Fitting a nanobody to a helical patch on UspA

On UspA, a universal stress protein from Burkholderiales, the nanobody described here covered a short helix, the start of a longer one and the loops beside them. This surface mixed exposed hydrophobic side chains with serines and charged residues.

The target sequence: MKILIAADGSPYTRRVLDYLASHPEFIEGHQEYVVLHAVAAVPARAASSVSKELLDSYYDEEAERVFKPIRSFFKKQSLNADFVSKVGHAADVIGKVAKQGKFDLLIMGSRGHGAVASLLMGSVAVKVLGHCDTPVLLVR

The starting nanobody: QVQLVETGGGLVQPGGSLRLSCTASGFTLEGQAMTWYRQAPGKQRELVAVILAFSSRTNYTDSVRGRFTISRDNTKNMVYLQMNSLKPEDTAVYYCNVFGDESWGQGTQVTVSS

Modelled complex:
């Protein structure tokens, strides 16, 4: 299968990785993995105050902060993945990449940063389910 | 409690130097892209310098390039602004902040006057 993993670096990202590690079909199944992170855009006034080159470097560093522990997980499992970051609103980025990449499965945490304990699902997950035709595995 | 405290301001003659310090408490500066801003009387706050978290790449507004140097010491949880060849137009309150953040401390006054 071609599998998209949407990650935001929250504790729910780790729960996704733990789920993969405990299921042989993901570890041994010769799956094609793409790990996606949507980097939140900085406020317009901050963005306009720096060179484009510096801003691009900032976004790359923010993405790598999320990717670094995930790269370590894939290396430890002897798995390969492509790592992709996009600047934008998370639900929009995830939905567009899932559709354009023709993925068989999207895996994501049910919630992310700033999770409200009384909510069953985070706003990104709700929006993705409402607009994405790709089968979604939500990890709690 | 998360705080950024600026120190090192003062009165200096044109051509002089000052070193500003920014101390973080309640969080770790390591992993954060850090900035210095300044606000002169009656003017809007403007970016002066940026230092990225990992590469330590820097950027400066044109009016201070070559005169000011931003640096960091993650072991001391501090960011610095070395200001050389100071001019009267550098007179302002200087603020440090995390890049992209919109909350501000009290800042430190720099006054360049003969």
């Amino acid at each position: 299968m071609k599998i998209l993993i949407a990650a935001d670096g929250s504790p729910y990202t780790r729960r996704v990785l733990d789920y993969l590690a405990s299921h042989p079909e993901f570890i041994e199944g010769h799956q094609e993995y793409v790990v996606l992170h949507a980097v939140a855009a900085v406020p317009a006034r901050a963005a306009s105050s720096v060179s484009k080159e510096l801003l691009d470097s900032y976004y790359d560093e923010e993405a790598e902060r999320v990717f670094k522990p995930i790269r370590s997980f894939f290396k430890k499992q002897s798995l390969n993945a492509d790592f992709v970051s996009k600047v934008g609103h998370a639900a929009d980025v995830i939905g567009k990449v899932a559709k354009q990449g023709k993925f068989d499965l999207l895996i994501m945490g049910s919630r992310g940063h700033g999770a409200v304990a009384s909510l069953l699902m985070g706003s990104v997950a709700v929006k993705v389910l409402g607009h994405c035709d790709t089968p979604v595995l939500l990890v709690r | 409690q998360v705080q950024l405290v600026e120190t090192g301001g003062g009165l200096v003659q044109p051509g002089g130097s000052l070193r500003l310090s920014c101390t973080a408490s309640g969080f770790t500066l390591e992993g954060q892209a850090m900035t210095w801003y300044r606000q002169a009387p009656g003017k809007q706050r403007e970016l002066v310098a940026v230092i990225l978290a990992f590469s330590s790449r820097t950027n400066y507004t044109d009016s201070v390039r070559g005169r000011f140097t931003i640096s960091r010491d993650n072991t001391k949880n501090m960011v610095y602004l070395q200001m050389n060849s100071l001019k009267p137009e550098d007179t302002a309150v200087y603020y440090c902040n995390v890049f992209g953040d919109e909350s501000w401390g009290q800042g430190t006054q720099v006054t360049v006057s003969s």

All structures and outcomes below were computed, and none rests on a binding measurement. Numbering runs sequentially along each chain, without an antibody scheme. Each candidate was built from and compared with the reference, the best design up to that point, which was initially the starting nanobody.

The first candidate, Leu52Val/Ser55Asn, ranked far worse and had no reliable pose. In the binder's CDR2, Leu52 had rested against the target's Leu54, Ser57, Tyr58 and Glu61, while Ser55 hydrogen bonded to that glutamate through both backbone and side chain. Valine may have fallen short of its neighbours, or asparagine may have crowded the glutamate.

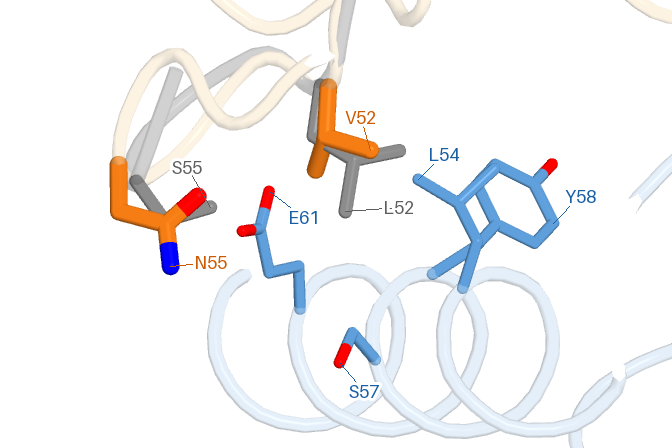
Leu52Val/Ser55Asn laid onto the earlier pose near target Leu54, Ser57, Tyr58 and Glu61, with old side chains gray, new ones orange and target residues blue. Only one of the repeated predictions is pictured each time, with dashes for its possible hydrogen bonds; the discussion ignores those that don't recur across predictions.

Arg57Tyr/Gly100Phe/Glu102Asp also ranked much worse, with no convincing placement. The binder's Arg57 had hydrogen bonded to target Ser57, and in CDR3 its Glu102 had formed a salt bridge with target Arg45. Both links were put at risk, while a bulky ring replaced a glycine that had only grazed target Pro43 and Ala46.

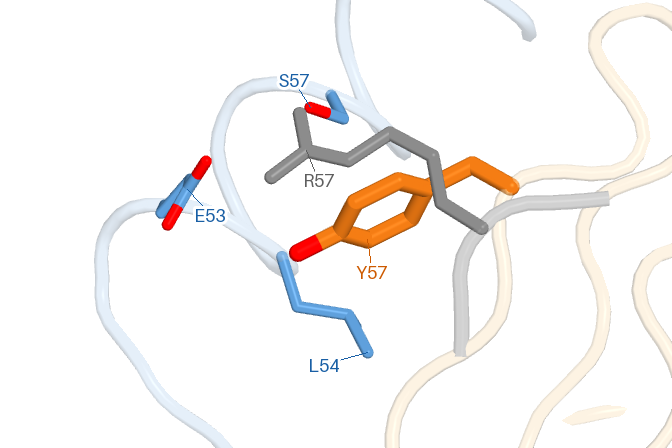
Arg57Tyr beside target Glu53, Leu54 and Ser57.

With Ser55Tyr/Thr58Pro/Asn59Arg, the ranking was far worse and the pose uncertain. The edits removed the binder's serine hydroxyl at target Glu61 and the asparagine that had bonded to target Ser51. The threonine had hardly touched the target, but proline lacks a backbone NH and could have distorted the strand.

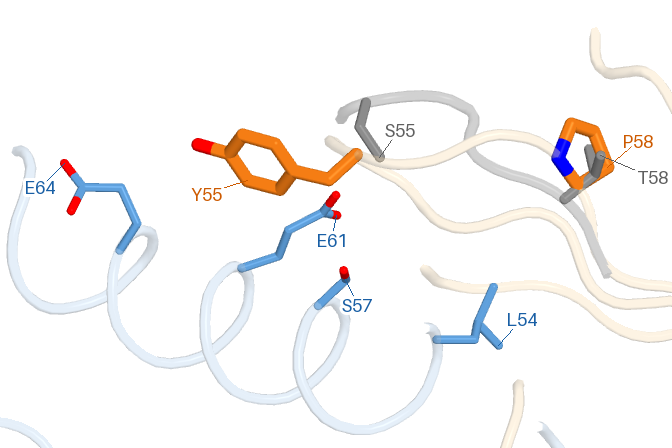
Ser55Tyr/Thr58Pro laid onto the earlier pose near target Leu54, Ser57 and Glu61.

Thr58His/Gly100Tyr ranked far worse, although both original binder residues had merely brushed the target, the threonine at Leu54 and the glycine at Pro43 and Ala46. No dependable pose emerged, so the contacts offered little explanation. A lightly touching position may still lack room for a ring.

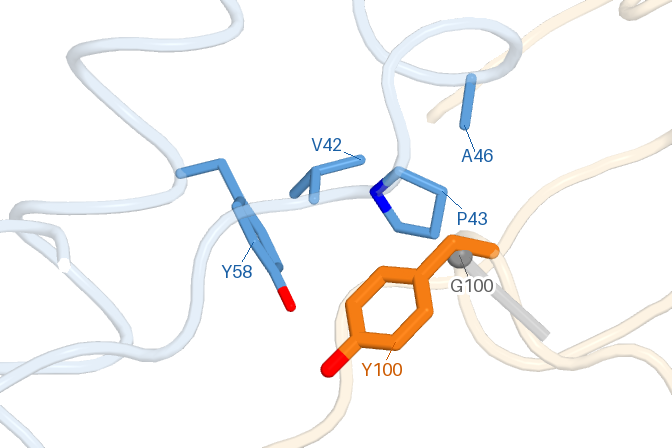
Gly100Tyr among target Val42, Pro43, Ala46 and Tyr58.

Next came Leu52Tyr/Ala53Lys/Arg57Ser/Asn59Ile, which ranked much worse and could not be placed with confidence. It rewrote much of CDR2, enlarging the leucine and the alanine whose backbone had bonded to target Glu61. It also removed the side chains that had bonded to target Ser57 and Ser51, leaving several possible causes.

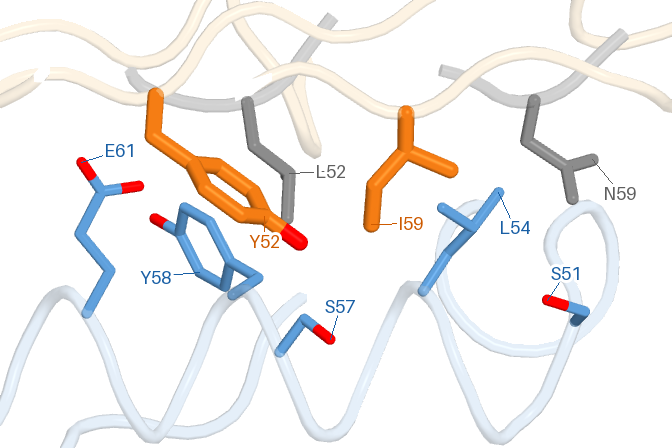
Leu52Tyr/Asn59Ile near target Ser51, Leu54, Ser57, Tyr58 and Glu61.

For Leu52Glu/Phe54Gln, the result was a far worse rank and no trustworthy pose. The binder's Phe54 had lain against target Glu61 and bonded to it through the backbone, which glutamine could still do in principle. The new glutamate seemed the likelier problem, since it put a negative charge beside that same acid and the hydrophobic target Leu54.

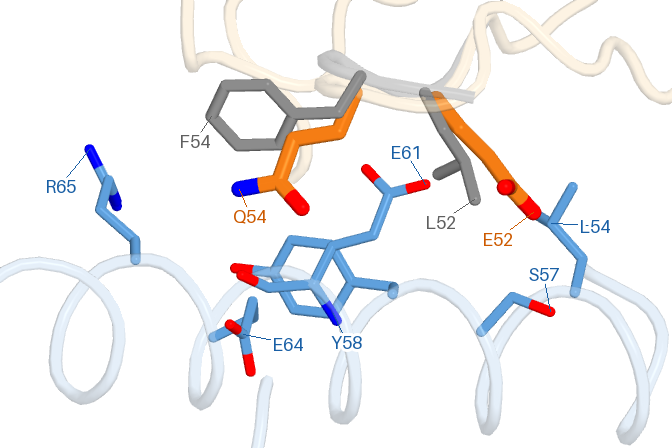
Leu52Glu/Phe54Gln laid onto the earlier pose near target Leu54, Tyr58, Glu61 and Arg65.

Leu52Pro/Ser55Ile ranked far worse, again without a settled pose. Proline offered less reach toward target Leu54 and Tyr58 and may have bent CDR2, while isoleucine had no hydroxyl to give target Glu61. Being hydrophobic was apparently not enough at this pair of positions.

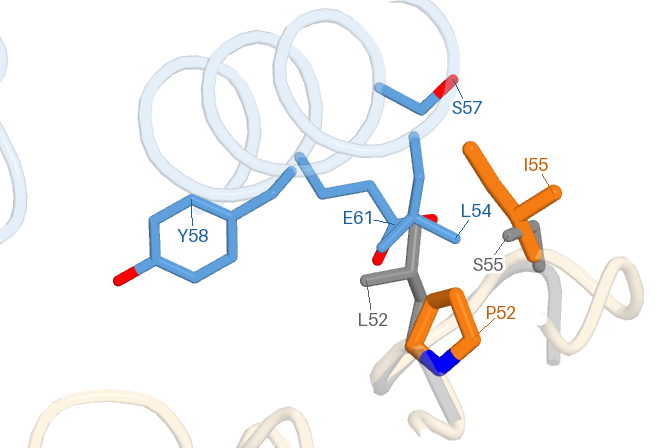
Leu52Pro/Ser55Ile laid onto the earlier pose near target Leu54, Ser57, Tyr58 and Glu61.

The candidate Ser55His/Arg57His/Phe99Met/Glu102Asp ranked much worse, and its placement was unreliable. The binder's Phe99 had nestled among target Val42, Ala46, Val50, Leu55 and Tyr58, a hydrophobic patch that flexible methionine might fill less well than a flat ring. The other edits altered the partners of target Glu61, Ser57 and Arg45, so blame could not be assigned.

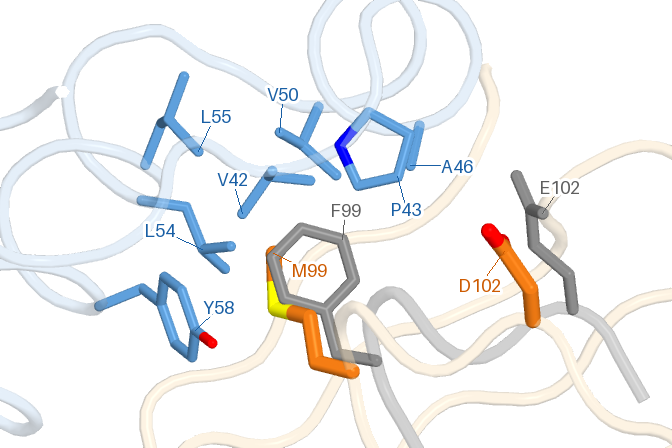
Phe99Met/Glu102Asp with target Val42, Pro43, Ala46, Val50, Leu55 and Tyr58.

Gly31Glu/Phe54Lys/Asn59Asp/Phe99Trp ranked better and became the reference. The binder's Trp99 kept target Val42, Leu55 and Tyr58 and reached Leu54, giving up Ala46 and Val50. Those two were picked up by binder Leu47 and Asp59, respectively. Asp59 also bonded to both the side chain and backbone of target Ser51, plausibly because a carboxylate can accept several hydrogen bonds.

The binder's Lys54 preserved the phenylalanine's contacts with target Glu61, while Glu31 in CDR1 only skimmed target Arg65. The larger ring and the added hydrogen bond were reasonable explanations, though neither was tested alone.

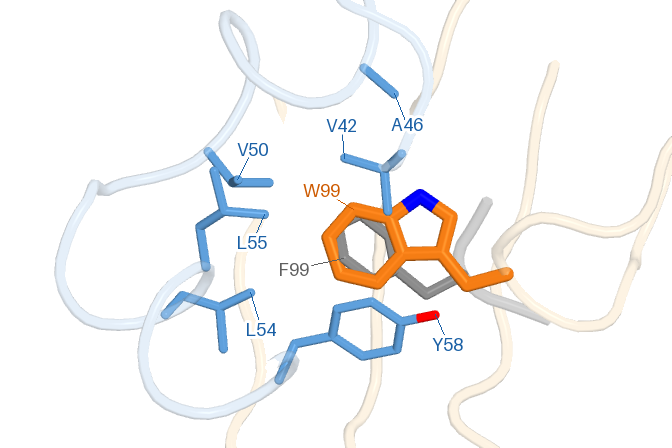
Phe99Trp among target Val42, Ala46, Val50, Leu54, Leu55 and Tyr58.

Leu52Lys/Ser55Ile/Thr58Ser/Asp59Tyr ranked far worse than the new reference and yielded no credible pose. Lysine might seem a match for target Glu61, but it placed a charge where leucine had also covered target Leu54 and Tyr58. The binder's hydroxyl at Glu61 and its carboxylate at target Ser51 disappeared as well.

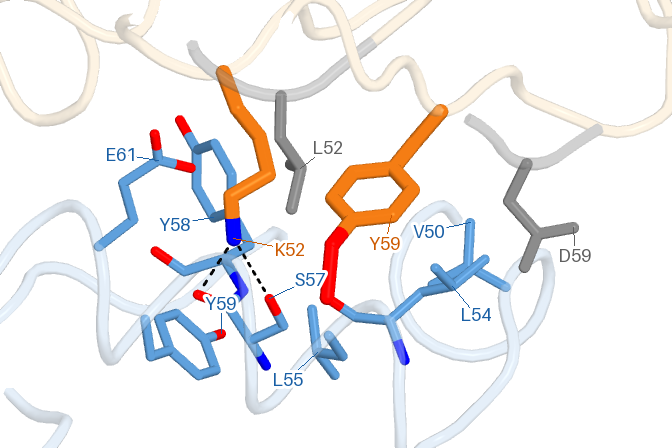
Leu52Lys/Asp59Tyr near target Val50, Leu54, Ser57, Tyr58 and Glu61.

With Gln32Tyr/Asp101Ser/Glu102Gly, the design ranked better, and these edits were carried forward. The binder's Gln32 had made no lasting contact, whereas Tyr32 lay against target Arg65, a natural partner for an aromatic ring. Binder positions 101 and 102 had no steady contact before or after, so the early salt bridge to target Arg45 had already lapsed. The tyrosine was the visible gain, although removing two acids may have helped indirectly.

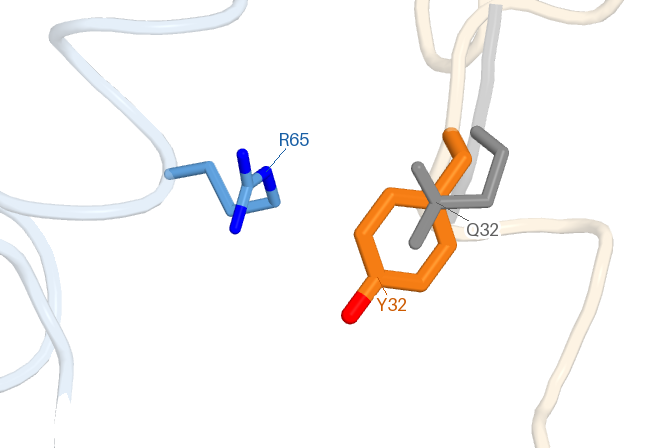
Gln32Tyr beside target Arg65.

Leu29Phe/Gly100Asn ranked better and took over as the reference. Where the binder's glycine had by then made no persistent contact, Asn100 hydrogen bonded to the backbone of target Ala40 and Ala41 and sat against Val42 and Tyr58. A compact amide is well suited to exposed loop backbone. Binder Glu31 also settled against target Arg65. Position 29 stayed clear of the target with either residue, so any contribution from it was probably indirect.

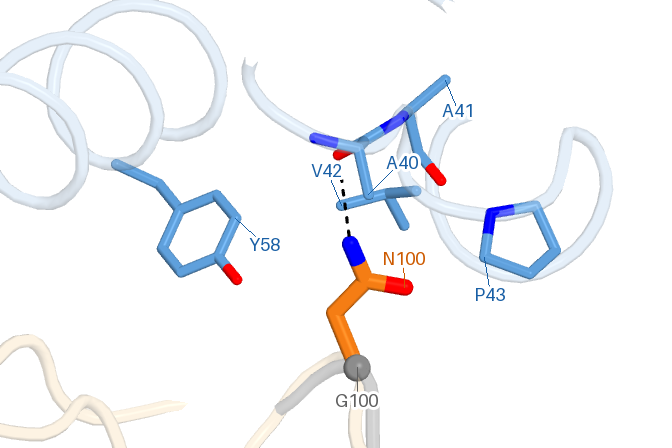
Gly100Asn with target Ala40, Ala41, Val42, Pro43 and Tyr58.

A far worse rank followed Tyr32Asp/Leu52Tyr, which had no reliable pose. Aspartate could in principle pair with target Arg65, but it lacked the ring that had rested there. Meanwhile, tyrosine may have been too large for the binder leucine's seat between target Leu54 and Tyr58.

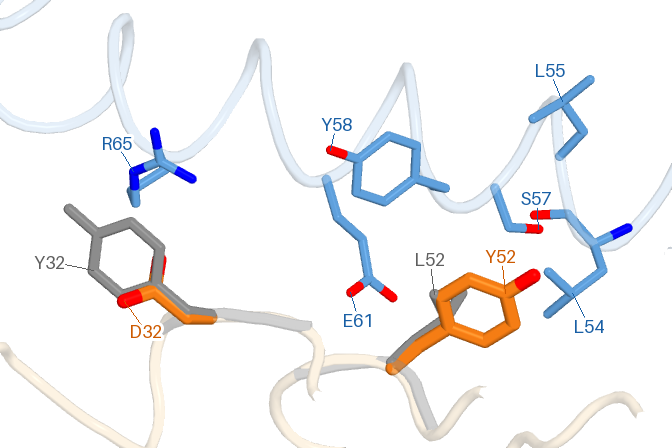
Tyr32Asp/Leu52Tyr laid onto the earlier pose near target Leu54, Tyr58, Glu61 and Arg65.

Ser55Met/Trp99Tyr ranked much worse, though its modelled contacts could still be read. The binder's Met55 kept the backbone bond to target Glu61 but lost the side-chain one. Its Tyr99 still touched target Val42 and Tyr58, but lost the tryptophan's contact with Leu54 and a backbone hydrogen bond it had by then formed to Tyr58. Either edit could have accounted for the drop.

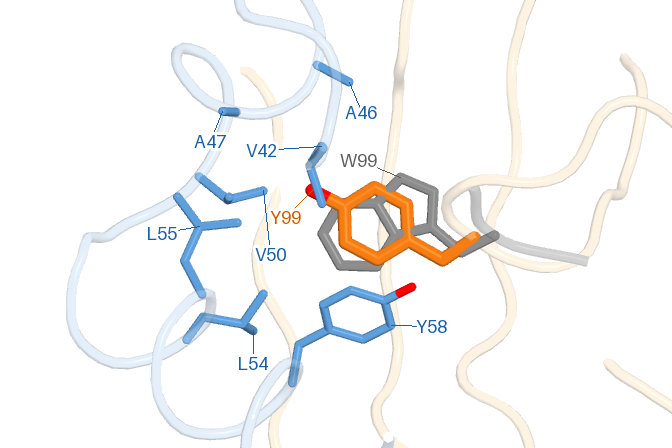
Trp99Tyr among target Val42, Ala46, Val50, Leu54, Leu55 and Tyr58.

Tyr32Ser/Leu52Tyr/Lys54Arg/Asn100Leu ranked far worse, with its pose left in doubt. Arginine for lysine was a conservative swap beside target Glu61. The other edits removed the ring at target Arg65, enlarged the binder's Leu52 and replaced its Asn100 with a side chain of similar size that could not hydrogen bond to the target's loop.

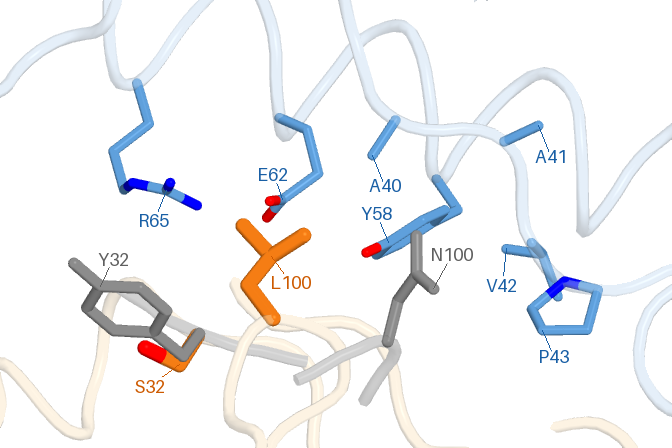
Tyr32Ser/Asn100Leu laid onto the earlier pose near target Ala40, Ala41, Val42, Tyr58 and Arg65.

Ala33Trp/Thr58Trp/Asp59Tyr/Asn100Tyr ranked much worse and found no convincing pose. Large rings replaced small binder residues, including the alanine against target Tyr58 and the polar partners of target Ser51, Ala40 and Ala41. Crowding and lost hydrogen bonds were both plausible causes.

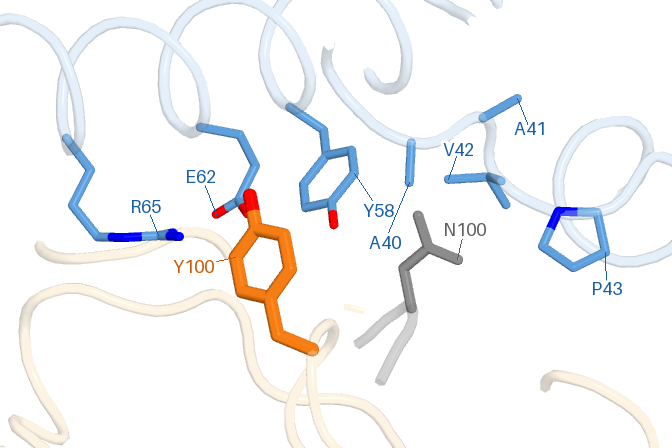
Asn100Tyr near target Ala40, Ala41, Val42, Pro43 and Tyr58.

The best design overall combined Leu29Phe/Gly31Glu/Gln32Tyr/Phe54Lys/Asn59Asp/Phe99Trp/Gly100Asn/Asp101Ser/Glu102Gly. It ranked far better than the start, and its interface was predicted with confidence.

Its sequence: QVQLVETGGGLVQPGGSLRLSCTASGFTFEEYAMTWYRQAPGKQRELVAVILAKSSRTDYTDSVRGRFTISRDNTKNMVYLQMNSLKPEDTAVYYCNVWNSGSWGQGTQVTVSS

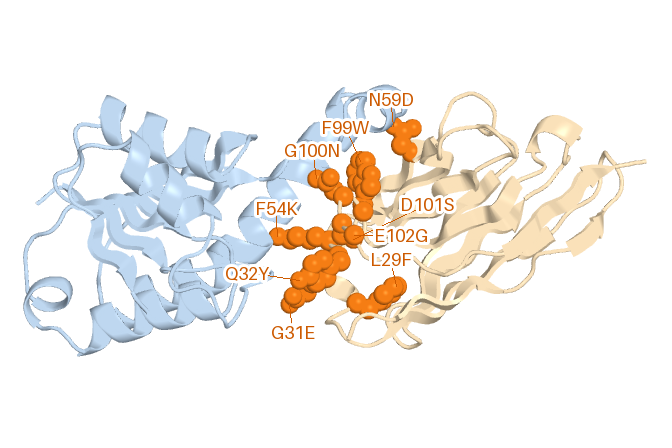
The whole final complex, with the target pale blue, the binder pale orange and side chains that differ from the start as orange spheres.

The predictions favored a hydrophobic centre on the target's Val42, Leu54 and Tyr58, covered by the binder's Trp99 and Leu52, with Ala33 and Val50 alongside. Around it they favored compact polar binder residues: Ser55 joining the backbone of positions 53 to 55 at target Glu61, Asp59 at target Ser51, and Asn100 at the backbone of target Ala40 and Ala41. At the rim, binder Tyr32 and Glu31 met target Arg65 and binder Arg57 bonded to target Ser57. From the framework, Leu47 covered target Ala46 and Ser49, and Gln44 bonded to target Arg45.

The predictions argued against replacing the binder's Leu52, Ser55 or Arg57, and against large rings at its positions 58, 59 and 100. Every candidate that did so ranked far worse, though always with other edits present. Added bulk accompanied better ranks at binder positions 32 and 99, where a ring had target surface to lie on, while the target's exposed backbone and Ser51 appeared to prefer small hydrogen-bonding partners.